# Substitutions in a minibinder against an antibiotic biosynthesis monooxygenase

The target is an antibiotic biosynthesis monooxygenase from Sphingomonadaceae.

Target sequence: MKIVIARAQVISDMREVFVGAAGACVAATRREPGCLAYDMYESLTEPGVFVAVEQWESEVAIDAHFLLPHTAAFLETAARCVTTPPLIEEYEASERRVR

Starting binder: GEEEFKEKLRKQAKKLLKNLKNNKSIVMYVRFLNGKVRRYIIVGVIKKEDGLTEEEIVELLFESFKEEYERIKKQ

Predicted complex (target, then binder):
Amino acid sequence: MKIVIARAQVISDMREVFVGAAGACVAATRREPGCLAYDMYESLTEPGVFVAVEQWESEVAIDAHFLLPHTAAFLETAARCVTTPPLIEEYEASERRVR
Amino acid sequence: GEEEFKEKLRKQAKKLLKNLKNNKSIVMYVRFLNGKVRRYIIVGVIKKEDGLTEEEIVELLFESFKEEYERIKKQ
Repeated sequence: MKIVIARAQVISDMREVFVGAAGACVAATRREPGCLAYDMYESLTEPGVFVAVEQWESEVAIDAHFLLPHTAAFLETAARCVTTPPLIEEYEASERRVR
Repeated sequence: GEEEFKEKLRKQAKKLLKNLKNNKSIVMYVRFLNGKVRRYIIVGVIKKEDGLTEEEIVELLFESFKEEYERIKKQ
């Protein structure tokens, strides 16, 4: 299982545009085979900082995600909304624990 | 080394071109290991009508990676 965390700083004037595109992307991505969880959040203490938290069955599922039209559409829009290239990190998760 | 990494980028570029036959546009990215954490660099969205060659894609992927590597070195 793969965990992806993507962090971006959104330009304040572009926040509404970004949130609209992000919402559409979340809805479409959740329907993908191999997507276990996908959502985006705004930081409570850093306005305009958004974090995507994603769970994928495999690297193959992530690669397929990058081929899809909703992913391309979101990333084209997001590129106009962010101050710097996003920080995107992937982790391997071997076990899920609930507390 | 650099030649081995460029060969990986050629394989990725061939895959991207193959996928563009069936898609209007796709995301172009570089995936690499930074310590124990895998990183993704979003290079851009490429479209079928852009007419990019394999060599042009390799260069775009490689330049994006070099920019990130130089950023790391300046820390």

All structures and binding changes here are computed from modelled interfaces, not measured.

## Y to L at position 29, V to I at position 37

What follows from one substitution in each binder strand? Predicted binding is about the same, so the starting design remains the current lead. L29 keeps the tyrosine's packing on target F66 but cannot hydrogen-bond to target D63, while I37 covers target E89 and Y91 as valine does. That hydrogen bond appears dispensable here.

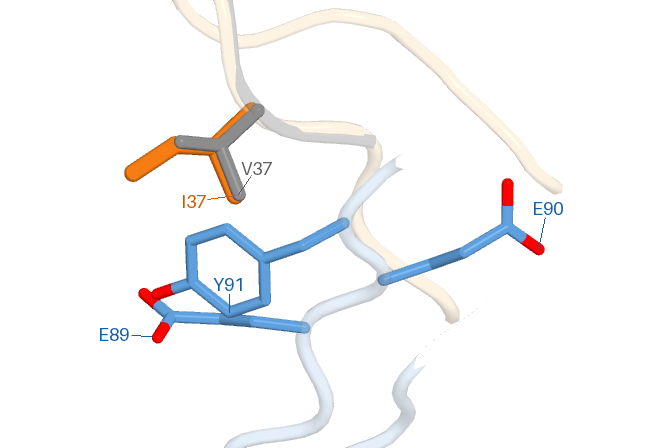
V to I at position 37 beside target E89, E90 and Y91, with the old side chain gray, the new orange and the target blue. These views use one predicted model apiece and draw its polar contacts as dashes; a bond that most other predictions lack is treated as absent in the text.

## R to L at position 38, Y to R at position 40

Does moving an arginine along the binder's second strand matter? The score is essentially unchanged. L38 gives up salt bridges to target E59 and E90, and R40 takes them over, which may compensate. Both positions keep their backbone hydrogen bonds to the target strand.

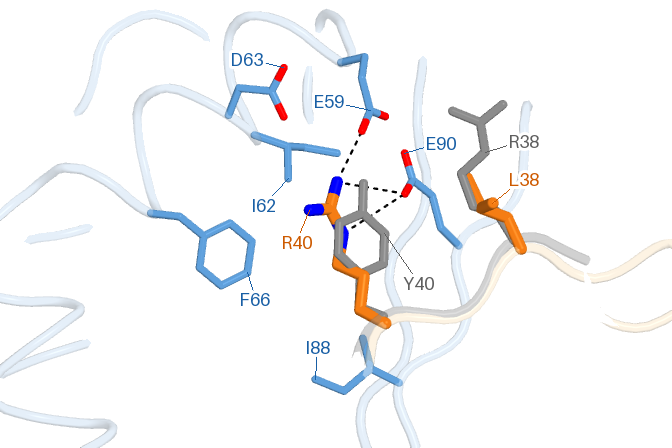
R to L at position 38 and Y to R at position 40, with target E59, F66, I88 and E90.

## I to W at position 26, Y to N at position 29

How does the first strand take these substitutions? This mutant is predicted to bind far worse, and the model cannot place it reliably. In the current lead, I26 rests on target L67 and Y29 on target F66. Tryptophan may be too bulky, or asparagine too small and polar.

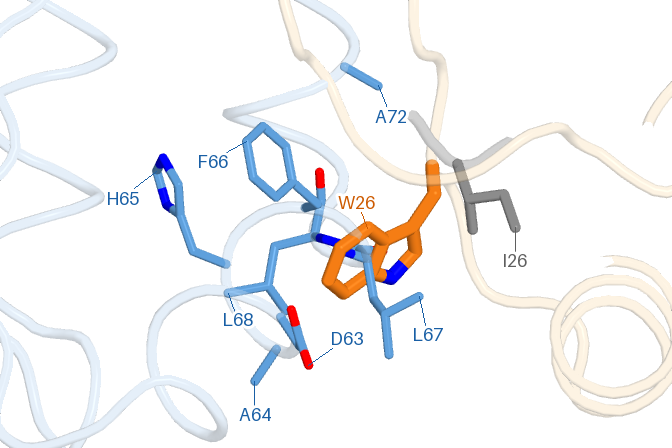
I to W at position 26 near target F66 and L67, with the mutant laid onto the current lead's pose.

## V to Q at position 37, R to L at position 39

What if the second strand gains an amide and loses a charge? It is predicted to bind about equally well. Q37 still touches target E89 and Y91 and adds a hydrogen bond to the target's E90 backbone. L39 lies against target E89 instead of L87. Both sites seem permissive.

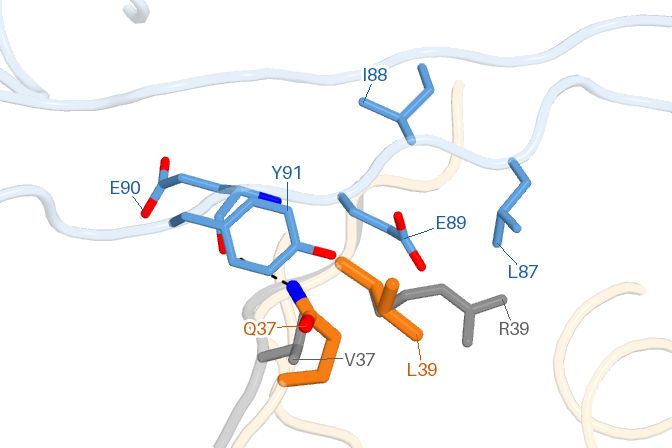
V to Q at position 37 and R to L at position 39, along target L87 through Y91.

## S to K at position 64, I to V at position 72

Do substitutions in the binder's second helix register? By the score, hardly at all. Neither original residue has a steady target contact, and K64 and V72 only graze target P85 and L87, respectively. They probably lie too far out to matter.

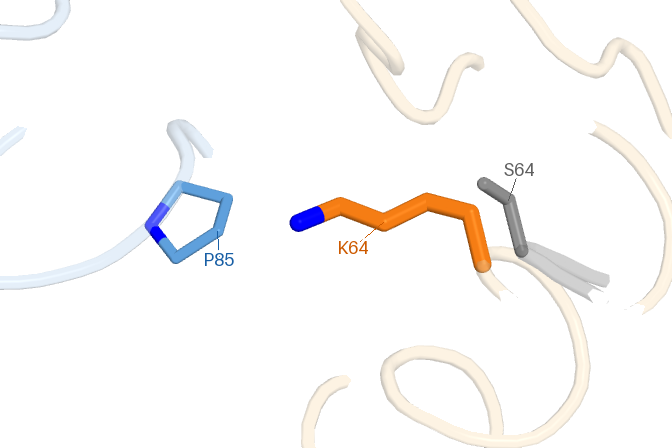
S to K at position 64, near target P85.

## R to L at position 31, I to L at position 42

What does a leucine in each strand do? The mutant is far inferior by the score, with no dependable docked structure. Leucine cannot reproduce the salt bridges from binder R31 to target E59 and D63. It also reshapes position 42, which sits against target F66, L75 and I88. Either could be responsible.

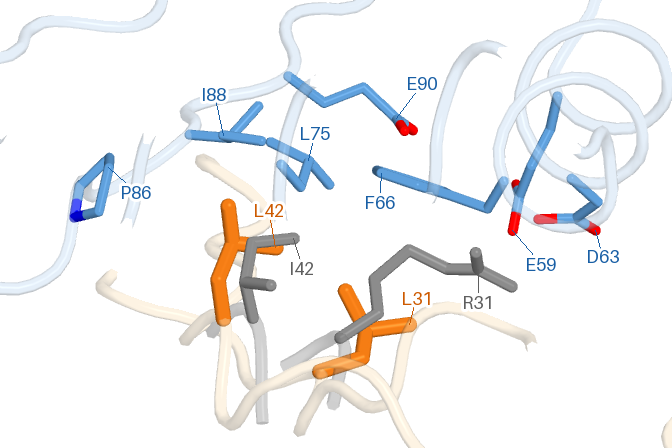
R to L at position 31 and I to L at position 42, with target E59, D63, F66, L75 and I88.

## N to D at position 19, I to M at position 42

How does this pairing of first helix and second strand fare? It is predicted to bind more weakly. D19 still touches target L67, and M42 still meets target F66, L75 and I88, so the contacts offer no clear cause. A charge beside leucine may be costly, or flexible methionine may fit less snugly.

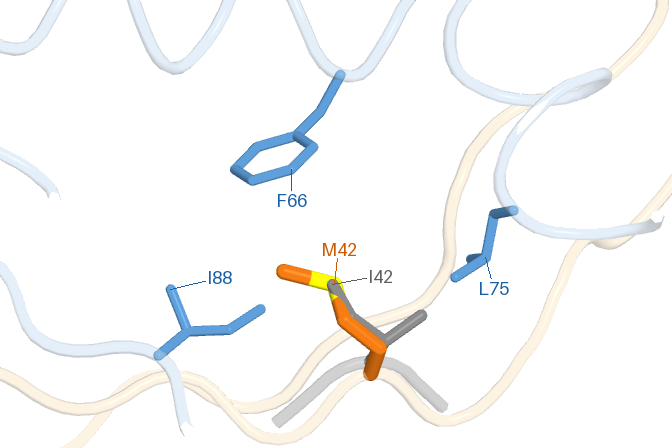
I to M at position 42, among target F66, L75 and I88.

## Y to L at position 29, K to F at position 47

What happens when L29 comes with a loop substitution? The model predicts much weaker binding. F47 presses on target E76, which lysine only brushes, and binder V27 loses its backbone hydrogen bond to target F66. Since L29 is tolerated alongside I37, suspicion falls on the ring beside an acid, or on the combination.

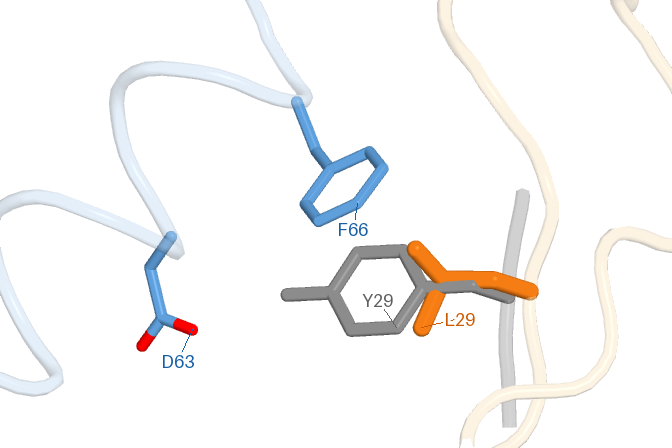
Y to L at position 29, beside target D63 and F66.

## N to Q at position 19, R to F at position 39

What do a longer amide in the first helix and a ring in the second strand bring? The mutant scores level with the current lead. Q19 keeps the contact with target L67, and F39 spans target L87 and E89. Binder E68 and R71 also reach target P85, with no evident benefit.

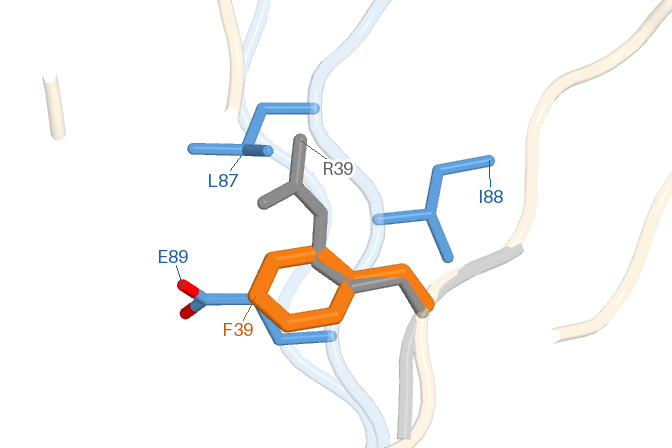
R to F at position 39, against target L87, I88 and E89.

## I to M at position 42, K to H at position 47

How does M42 do with histidine in the loop? This mutant is predicted to bind worse. H47 gains a hydrogen bond to target E76, but M42 loses target L75 and binder Y40 loses target I62. Both M42 mutants fall behind, suggesting that this hydrophobic patch prefers isoleucine's branched shape.

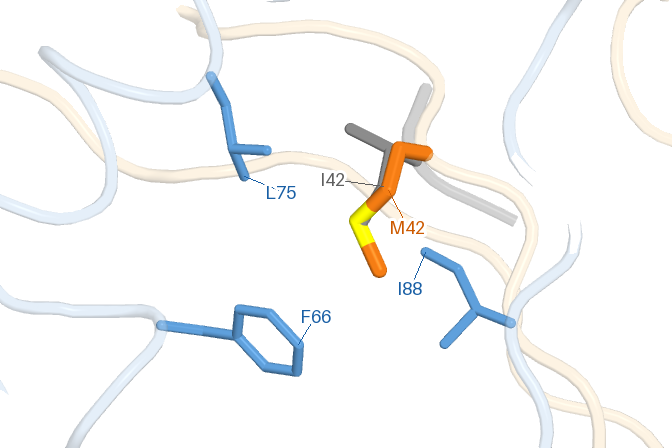
I to M at position 42, with target F66, L75 and I88.

## R to Y at position 31, R to I at position 38

What if an arginine in each strand is replaced? Predicted binding is far weaker, and the binder's placement becomes uncertain. The substitutions remove the side chains that form salt bridges with target E59, D63 and E90, plausibly leaving this acidic patch without a countercharge.

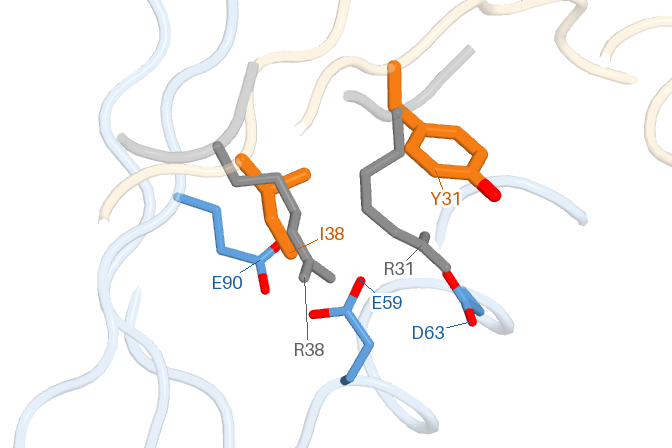
R to Y at position 31 and R to I at position 38, facing target E59, D63 and E90.

## S to P at position 25, V to A at position 27

What comes of altering the start of the first strand and its preceding loop? The mutant is predicted to bind more tightly and becomes the current lead, carrying both substitutions forward. P25 packs on target A72, which serine only skims. A27 lightly touches target F66, A72 and L75, where valine sits more firmly. Proline may stiffen the loop, or alanine may ease crowding; their effects cannot be separated.

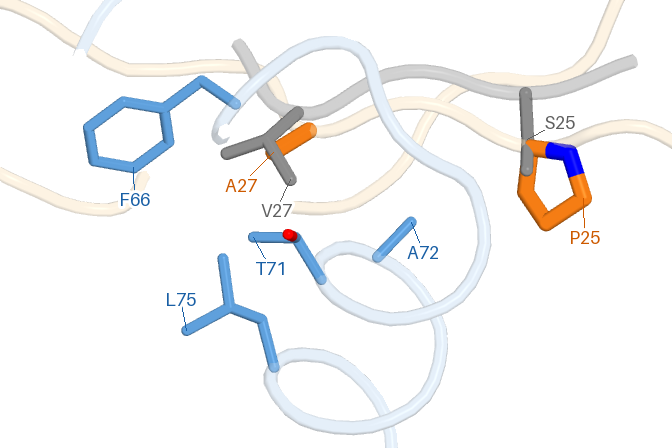
S to P at position 25 and V to A at position 27, with target F66, T71, A72 and L75.

## R to S at position 38, Y to I at position 40

How do smaller side chains in the second strand compare? This mutant is superior by the score, and both substitutions join the current lead. S38 gives up salt bridges to target E59 and E90 but removes a positive charge near target K2. I40 sheds tyrosine's side-chain hydrogen bonds while still packing on target F66 and I88, and both backbone bonds survive. Binder R31 now also pairs with target E90, and binder A27 settles onto target F66. Less crowding around R31 may contribute.

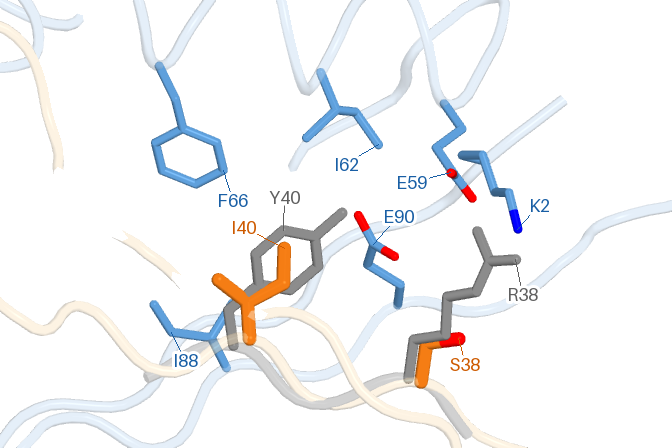
R to S at position 38 and Y to I at position 40, with target K2, E59, F66, I88 and E90.

## Y to H at position 29, F to V at position 32

What is the effect of these first-strand substitutions? Binding is predicted to be much worse. H29 still touches target F66 but lacks the hydrogen bond to target D63. As leucine can do without that bond, histidine's polarity may matter more. Position 32 has no steady target contact, though shrinking it could unsettle the binder's fold.

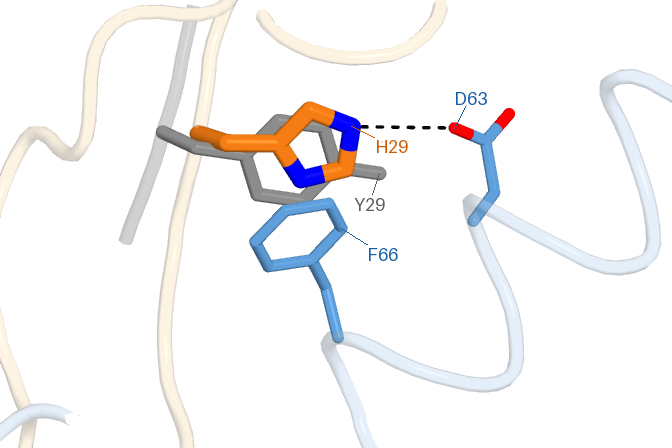
Y to H at position 29, next to target D63 and F66.

## Y to H at position 29, R to V at position 39

How does H29 fare with a second-strand partner? The score is far inferior, and no trustworthy complex emerges. R39 lies on target L87 and E89 in the current lead, but earlier mutants tolerate leucine or phenylalanine there. H29 is therefore the likelier cause.

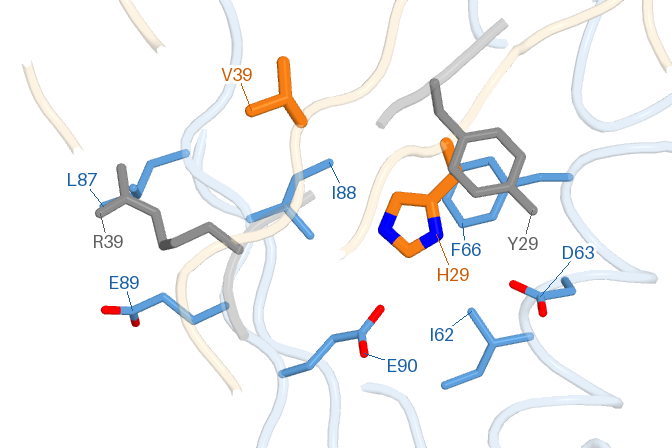
Y to H at position 29 and R to V at position 39, with target D63, F66, L87 and E89.

## R to H at position 31, R to H at position 39

Can histidine stand in for these strand arginines? The mutant is predicted to bind far more weakly, with its position unresolved. Short and mostly neutral, histidine is unlikely to match R31's salt bridges to target E59, D63 and E90. Every mutant lacking R31 fares badly, although each carries another substitution.

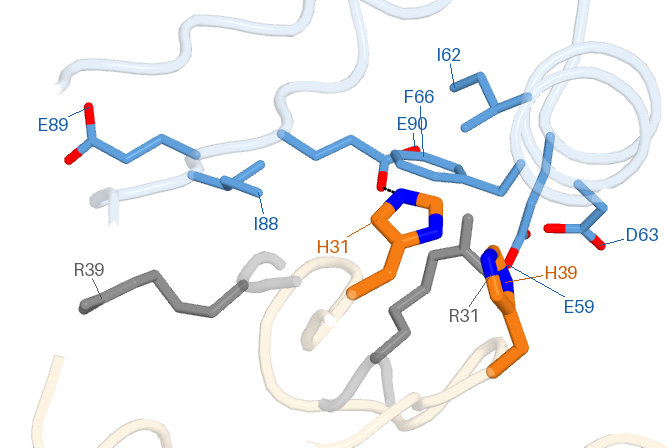
R to H at positions 31 and 39, with target E59, D63, E89 and E90.

## Y to H at position 29, E to M at position 68

What about H29 with a second-helix substitution? It is far inferior by the score and has no well-defined binding mode. Binder E68 makes no steady target contact in the current lead. With H29 scoring poorly beside every partner, a polar ring against target F66 is the probable liability.

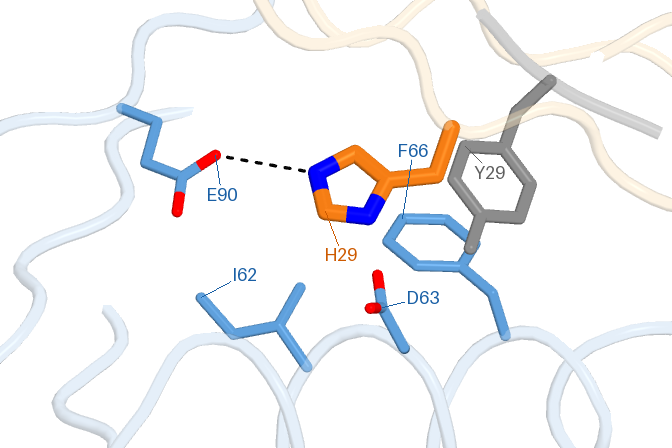
Y to H at position 29, with target I62, D63, F66 and E90.

## The final design and what the target wants

The best design carries P25, A27, S38 and I40. It has a confidently modelled interface and is predicted to bind far better than the start.

Final binder: GEEEFKEKLRKQAKKLLKNLKNNKPIAMYVRFLNGKVSRIIIVGVIKKEDGLTEEEIVELLFESFKEEYERIKKQ

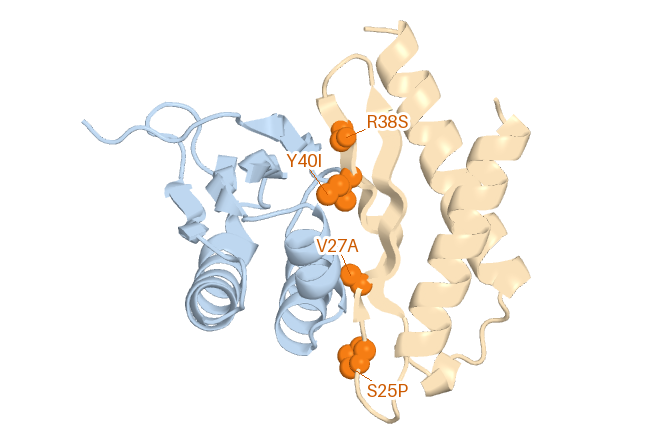
The final complex, with the target pale blue, the binder pale orange and the substituted side chains as orange spheres.

The predictions favor a binder strand whose backbone pairs with target I88 and E90 through positions 40 and 38. The target's hydrophobic patch around F66, L75 and I88 is best met by tyrosine at binder position 29 and isoleucine at 40 and 42. Its acidic E59, D63 and E90 call for arginine at binder position 31, with small serine suiting 38. Near target F66 and A72, the favored binder pair is proline at 25 and alanine at 27.

Binder positions 37 and 39 allow variety, and the second helix shows no gain. The predictions argue against replacing R31, against histidine or asparagine at 29, and against methionine at 42. Tryptophan at 26, leucine at 42 and phenylalanine at 47 are also suspect, though none is tested alone.